# Side-chain swaps in a minibinder against a phosphodiesterase delta domain protein

The target is a GMP phosphodiesterase delta subunit domain-containing protein from Euteleosteomorpha, a group of bony fishes. The sequence may cover just one domain.

Target: MSLWYLCKPEDNIYSIDFIRFKIRDLETGTVLFEIAKPPHSEDDEENREGDASAGRFVRYQFTPAFLRLRTVGATVEFTVGNRPLNNFRMIERHYFRDHLLKSFDFDFGFCIPNSRNTCEHIYEFPQLSESLIRQMVECPYETRSDSFYFVDNRLVMHNKADYAYNGGQ

The site comprises strand and loop residues between Asp105 and Ile122, along with Phe78, Pro84 and Asn86.

Starting minibinder, 82 residues: NDEPGEVPLFAAEIKNDEKGIELKILLVENGRARVRLEIVRVLDGKQKRMVQRAAASQLTPEIRRQLRPYFDRLIRLFRAAQ

The predicted pose of the binder on its target:
Amino acid sequence: MSLWYLCKPEDNIYSIDFIRFKIRDLETGTVLFEIAKPPHSEDDEENREGDASAGRFVRYQFTPAFLRLRTVGATVEFTVGNRPLNNFRMIERHYFRDHLLKSFDFDFGFCIPNSRNTCEHIYEFPQLSESLIRQMVECPYETRSDSFYFVDNRLVMHNKADYAYNGGQ
Amino acid sequence: NDEPGEVPLFAAEIKNDEKGIELKILLVENGRARVRLEIVRVLDGKQKRMVQRAAASQLTPEIRRQLRPYFDRLIRLFRAAQ
Repeated sequence: MSLWYLCKPEDNIYSIDFIRFKIRDLETGTVLFEIAKPPHSEDDEENREGDASAGRFVRYQFTPAFLRLRTVGATVEFTVGNRPLNNFRMIERHYFRDHLLKSFDFDFGFCIPNSRNTCEHIYEFPQLSESLIRQMVECPYETRSDSFYFVDNRLVMHNKADYAYNGGQ
Repeated sequence: NDEPGEVPLFAAEIKNDEKGIELKILLVENGRARVRLEIVRVLDGKQKRMVQRAAASQLTPEIRRQLRPYFDRLIRLFRAAQ
């Protein structure tokens, strides 16, 4: 797992802006999580200082049953700026502590300038041992992920998340 | 190529067979047109659907030339996997 952000917010020269994210169980169709960006963009208040990671971290809380899912669909909705995106792709790695659980690699392909885009990625979950599931439930926020976004093989965005699976307790 | 009055981005509609794949590009209409591309199934099962919406003004000849090989490649990959 990366301890630091490997790129700056300013490296997002394509103005990729994620505006909605939804997770659903692909076997049942049940929506497990959904968030959308507020309809207006707040211009800043200059009261934030040194917070270079603002907006690039998410904390999730799911129930233990989440770890037993087989496939999950993650729907992302995003806009892009004036520059066409060529070879847009994402690599996402999930860890429990220092142990790599799974690596995902998704291609978005080409994005038309100033387009609004919706894509659903299929996450196939690894089969976890009962012992590991118990540890992940008992150790909230020690499961973490890094999402790396590339355009033409250049890293332009880096997002982080952590996860708890003790919800509903 | 040199058809007068024709504005279309190349559209390759493969098929709508109920479980099907739909690849659509909407034509420009009075400056409010948008390009809609929908890829319901991909060969490796990693991506279920992708839709892009853009104003017609973004479909310059240069952008159309960049889109065409990408769509052609996706269509070929889909046909090979059937």

All structures and binding outcomes here are computer predictions, not measurements. Each variant is built on, and compared with, the best design so far, called the baseline. Swaps always refer to binder residues.

## K48M + Q82L

Q: What follows from K48M in strand 4 and Q82L at the chain's end?

A: The variant is predicted to bind far more tightly and becomes the baseline. The start has no reliable placement, but now strand 4 pairs with a target strand, and Met48 rests against the target's Cys119 and His121. Uncharged methionine plausibly suits this patch better than lysine. Leu82 makes no lasting contact, though neither swap is tested alone.

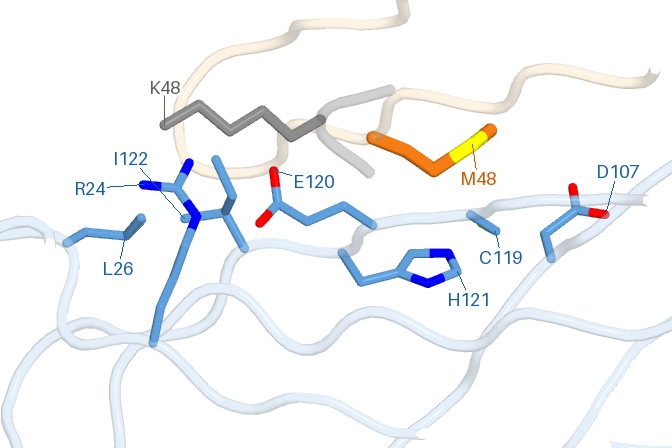
K48M near the target's Cys119 and His121, with the old side chain gray, the new one orange and target residues blue. Here and below, any dashes link polar atoms that lie close in one sampled model; the text follows the consensus of the predictions, so the two can differ.

## L59N + L67V

Q: How does the binder fare with L59N in a loop and L67V in helix 1?

A: It is far less likely to bind, by the model, and the baseline stays. Leu59 grazes the target's Ile112 and Leu67 touches its Phe110, but the variant has no dependable position. Polar asparagine and shorter valine may cover these hydrophobic residues poorly.

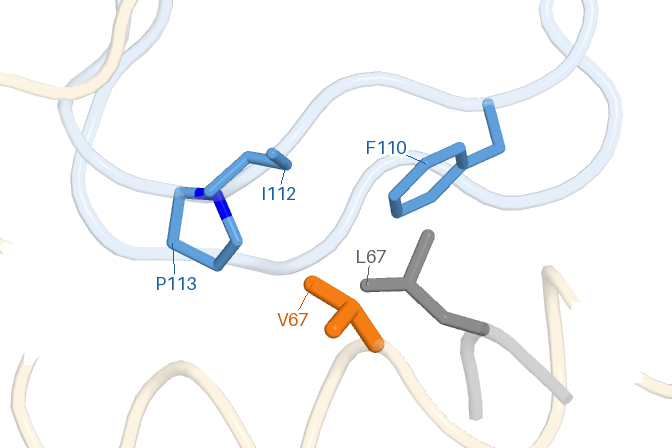
L67V beside the target's Phe110, Ile112 and Pro113.

## Q52E + R53W

Q: What do Q52E and R53W do in strand 4?

A: Predicted binding is much weaker, with no convincing placement. Gln52 hydrogen-bonds to the target backbone at Phe110 and Ile112, while Arg53 pairs backbones with the target's Arg116. Glutamate lacks glutamine's side-chain hydrogen-bond donor, which may matter, although bulky tryptophan could also contribute.

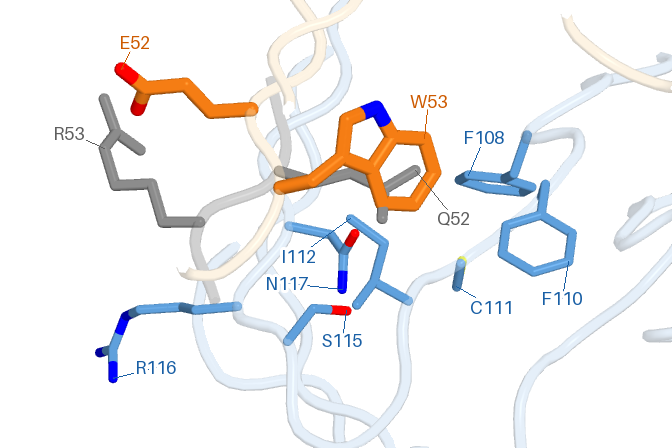
Q52E + R53W overlaid on the baseline pose, near the target's Phe110, Ile112 and Arg116.

## M50P + V51Q

Q: What happens with M50P and V51Q, midway along strand 4?

A: Binding becomes far less likely, by the model, and the docking is uncertain. Met50 nestles among the target's Phe78, Phe108, Asn117 and Cys119, and Val51 pairs backbones with its Thr118. Proline probably both empties that pocket and distorts the strand.

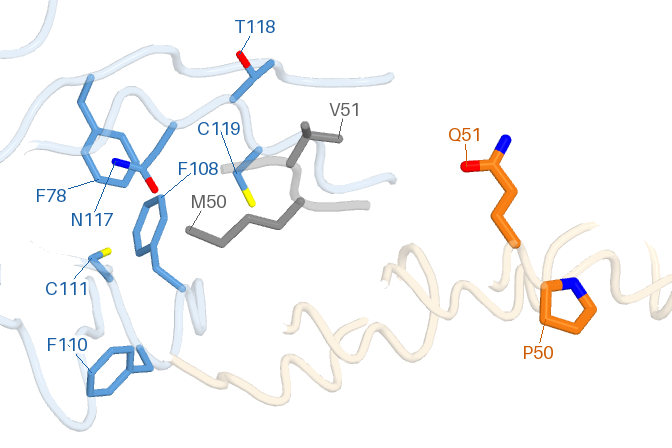
M50P + V51Q overlaid on the baseline pose, near the target's Phe78, Phe108 and Thr118.

## Q47S + R49E

Q: How do Q47S and R49E affect the first part of strand 4?

A: The pair is predicted to bind far more weakly, without a settled position. Gln47 and Arg49 form backbone hydrogen bonds with the target's Ile122 and Glu120, respectively. Serine offers Ile122 less surface than glutamine, and Glu49 may repel Glu120.

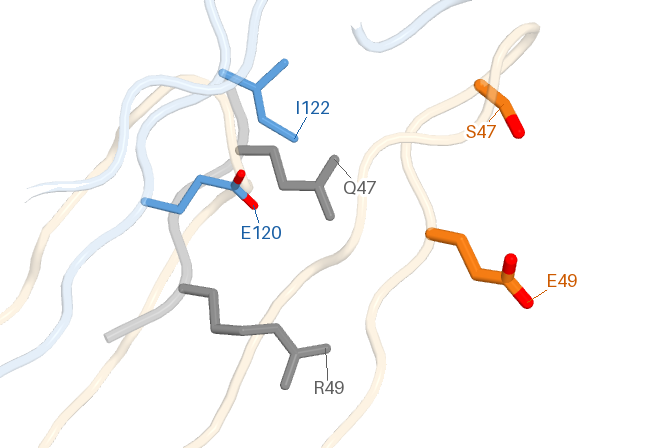
Q47S + R49E overlaid on the baseline pose, beside the target's Glu120 and Ile122.

## L37I + R49F

Q: What comes of L37I in strand 3 together with R49F?

A: This variant is predicted to bind more weakly. Ile37 still touches the target's Ile112. Phe49 keeps the backbone bond and adds side-chain contact with the target's Thr118, Cys119 and Glu120. However, the binder's Arg41 loses its salt bridge to the target's Asp107, and Met48 leaves the target's Cys119. These losses may outweigh the gains.

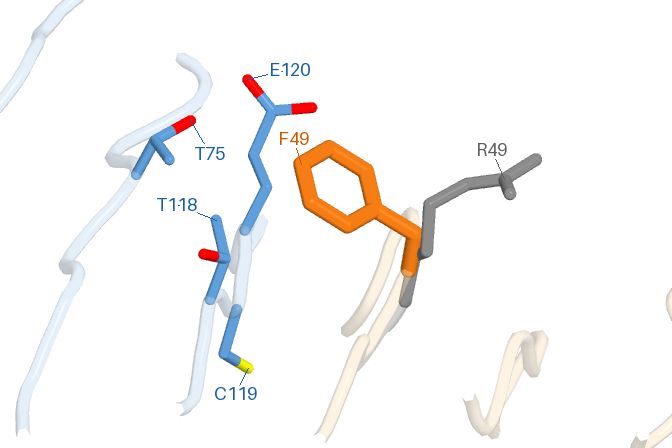
R49F beside the target's Thr118, Cys119 and Glu120.

## R49E + Q58E

Q: What if R49E is paired with the loop swap Q58E?

A: The model makes binding much less likely. Glu49 keeps its backbone bond to the target's Glu120. Glu58 retains Gln58's hydrogen bond to the target's Asn114 but lies against it less closely. The binder's Tyr70 also leaves the target's Gly109 and Phe110. Like charges near Glu120 are again a possible cause.

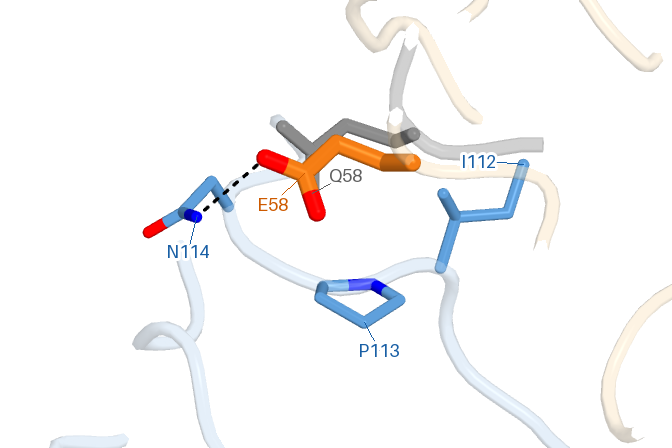
Q58E near the target's Pro113 and Asn114.

## Q58I + L67Y

Q: How does the model respond to Q58I with L67Y?

A: It predicts far weaker binding. The binder shifts, and Ile58, lacking a polar tip, gives up glutamine's hold on the target's Pro113 and Asn114. Tyr67 takes over those partners instead of touching the target's Phe110. The binder's Arg41 also loses its salt bridge, so the new arrangement seems a poor trade.

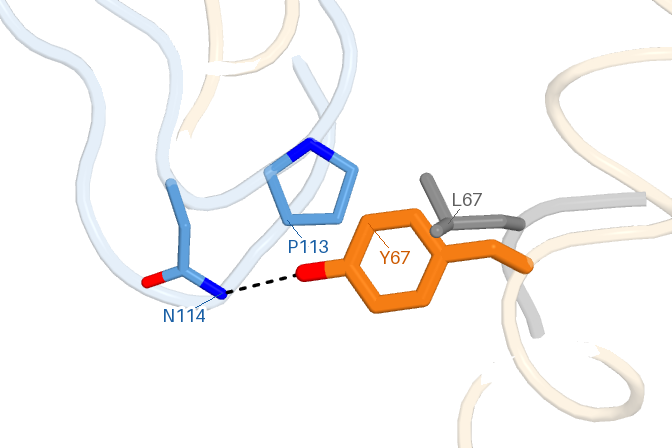
L67Y near the target's Pro113 and Asn114, with the old binder overlaid on the new pose.

## L37F + L67R

Q: What is the effect of L37F and L67R?

A: The predicted chance of binding drops sharply, and no reliable placement remains. The original leucines meet the target's Ile112 and Phe110, respectively. Phenylalanine may crowd the former, while arginine brings a charge to the latter's nonpolar ring.

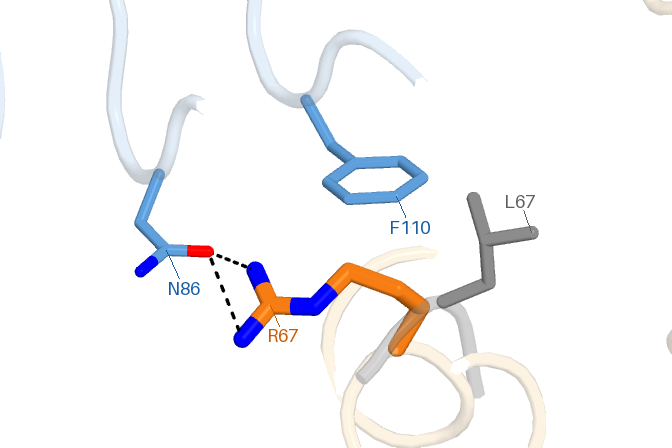
L67R near the target's Asn86 and Phe110.

## Q47L + L59W

Q: Where do Q47L and L59W leave the design?

A: It is predicted to bind far more weakly. Leu47 preserves glutamine's backbone bond and side-chain contact with the target's Ile122, and Trp59 meets the target's Ile112 more fully than leucine does. These contacts do not explain the decline.

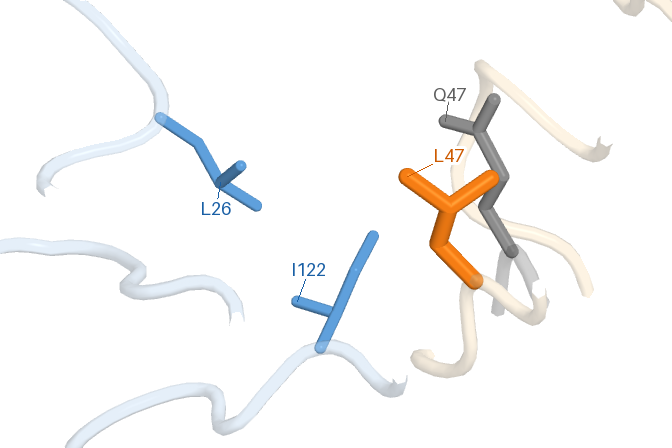
Q47L near the target's Leu26 and Ile122.

## M50E + Q58E

Q: What results from glutamates at positions 50 and 58?

A: The variant is much less likely to bind, by the model, and finds no dependable position. Burying a charge in Met50's place, beside the target's Phe78 and Phe108, is probably costly. Q58E also alters the partner of the target's Asn114, so the effects cannot be separated.

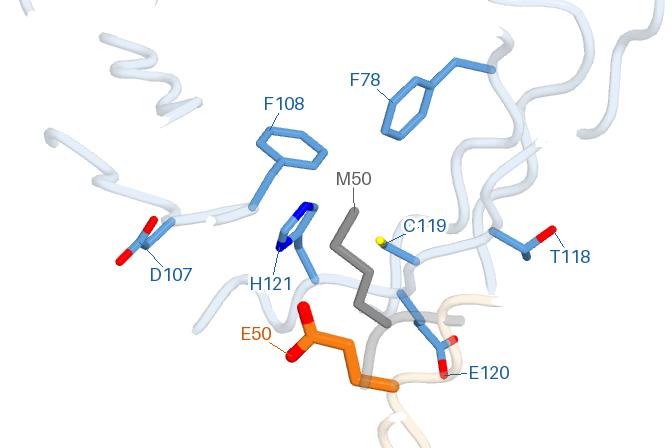
M50E near the target's Phe78, Phe108 and Cys119.

## M48F + Q52Y

Q: How does strand 4 respond to the aromatic swaps M48F and Q52Y?

A: Expected binding weakens greatly, and the docking becomes uncertain. Phenylalanine may fit the target's Cys119 and His121 less well than flexible methionine. Tyrosine probably cannot reproduce Gln52's hydrogen bonds to the target backbone at Phe110 and Ile112.

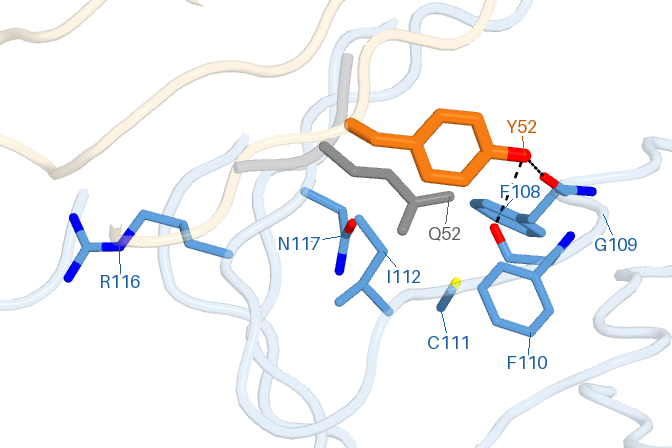
Q52Y near the target's Phe110, Cys111 and Ile112.

## R49M + I63R

Q: What about R49M with I63R in helix 1?

A: By the model, binding is far less likely, with no credible placement. Ile63 sits among the target's Pro84, Phe110 and Pro113, a nonpolar patch that probably disfavors arginine. Met49 also removes a positive charge beside the target's Glu120.

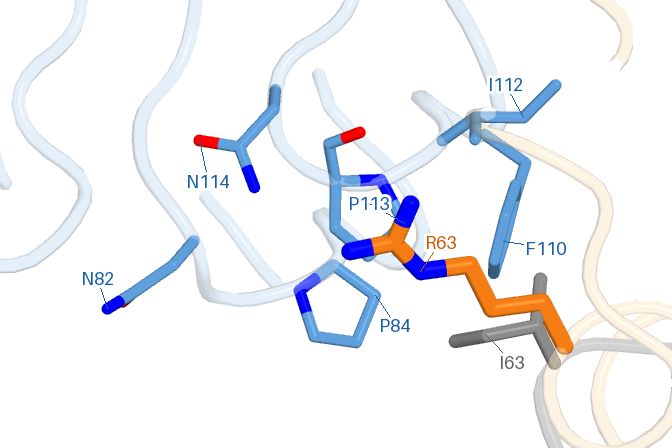
I63R overlaid on the baseline pose, near the target's Pro84, Phe110 and Pro113.

## I63Y + Y70T

Q: What follows when helix 1 carries I63Y and Y70T?

A: The variant is predicted to bind much more weakly. Tyr63 hydrogen-bonds to the target backbone at Cys111 and touches Ile112 and Pro113, but abandons Pro84 and Phe110. Smaller Thr70 keeps the target's Phe110 while losing Gly109. The new bond apparently does not make up for the altered fit.

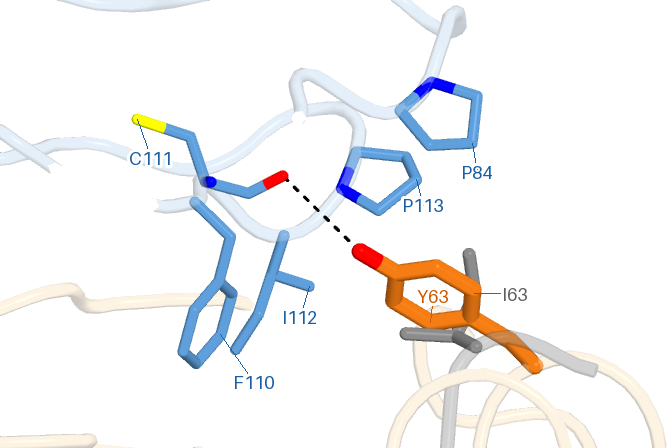
I63Y among the target's Pro84, Phe110, Cys111 and Pro113.

## L59M + L67V

Q: How does L67V fare alongside L59M?

A: Predicted binding is far weaker, and the placement is unreliable. Methionine keeps position 59 hydrophobic near the target's Ile112, so suspicion falls on valine's shorter reach toward the target's Phe110. Still, L67V is never tested alone.

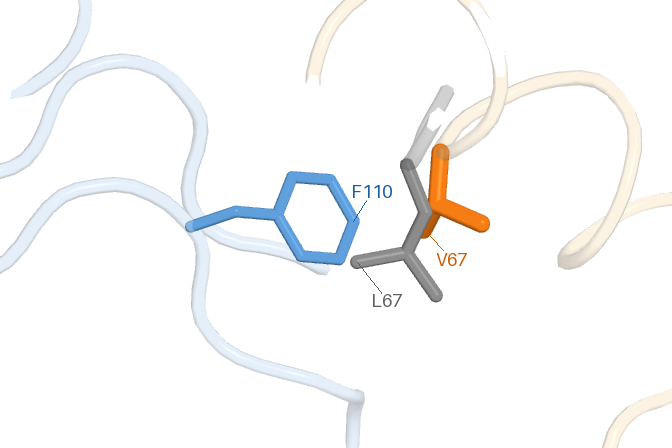
L67V overlaid on the baseline pose, beside the target's Phe110.

## L59E + Y70M

Q: What do L59E and Y70M bring?

A: They make binding far less likely, by the model, leaving no settled position. Glutamate puts a charge near the target's Ile112, and methionine removes the ring that lies against its Gly109 and Phe110. Either could be responsible.

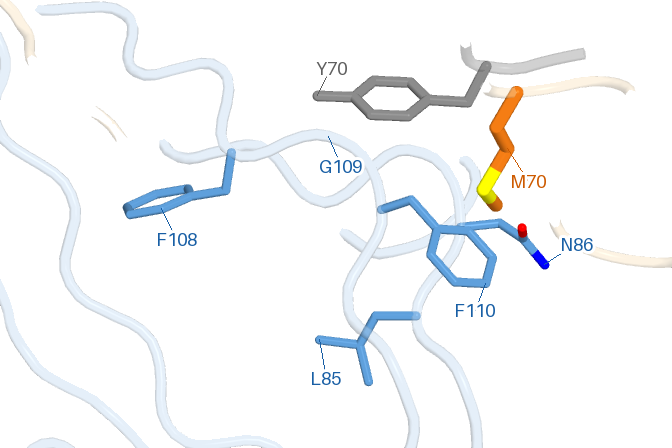
Y70M overlaid on the baseline pose, near the target's Gly109 and Phe110.

## N30D + R53E

Q: What happens with N30D in strand 2 and R53E in strand 4?

A: The variant is predicted to bind far more tightly and becomes the baseline. Position 30 has no lasting target contact before or after. Glu53 keeps the backbone bond to the target's Arg116, while the binder's Ala54 loses contact with the target's Ile112. Replacing a positive charge with a negative one beside Arg116 may help, but no salt bridge appears there and neither swap is isolated.

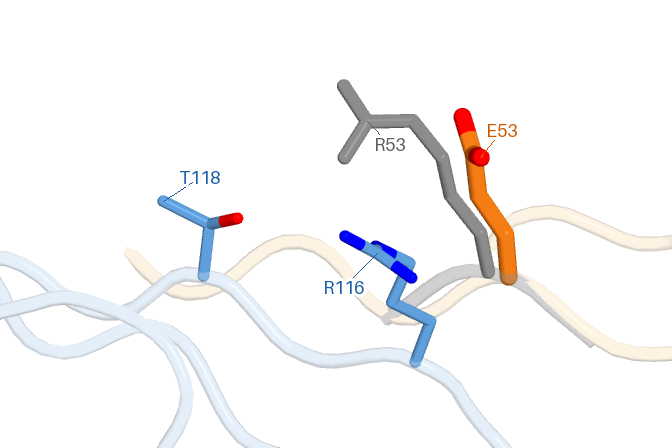
R53E beside the target's Arg116 and Thr118.

## What the target wants

The best design carries K48M + Q82L + N30D + R53E. It is predicted to bind far more tightly than the start, with a confidently modelled interface.

Final design: NDEPGEVPLFAAEIKNDEKGIELKILLVEDGRARVRLEIVRVLDGKQMRMVQEAAASQLTPEIRRQLRPYFDRLIRLFRAAL

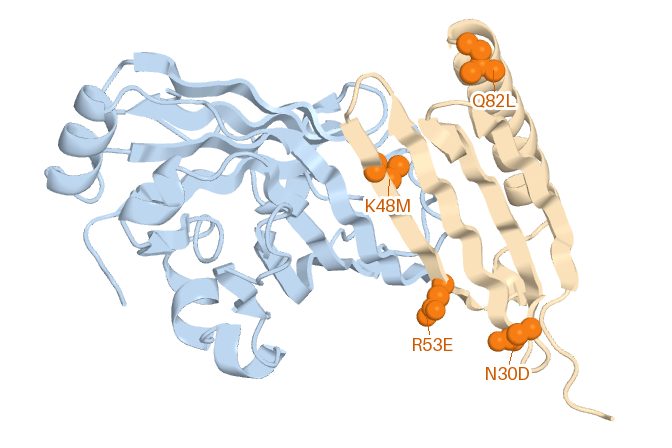
The final complex, with the target pale blue, the binder pale orange and side chains that differ from the start as orange spheres.

The predictions favor a binder strand whose residues 47, 49, 51 and 53 pair backbones with the target's Ile122, Glu120, Thr118 and Arg116. On that strand, they favor flexible, hydrophobic Met48 and Met50, with Gln52 bonding to the target's loop backbone. Charges opposite to the target's also appear suitable: binder Arg41 by Asp107, Arg49 by Glu120 and Glu53 by Arg116.

The binder's Leu37, Leu59, Ile63, Leu67 and Tyr70 cover the nonpolar surface around the target's Phe110 and Ile112, while its polar Gln58 and Gln66 hydrogen-bond to the target's Asn114 and Asn86.

Because every swap comes in a pair, individual preferences remain inferences. The predictions argue against proline in the pairing strand, charges on the hydrophobic patches, glutamate facing Glu120, and resizing side chains that already fit.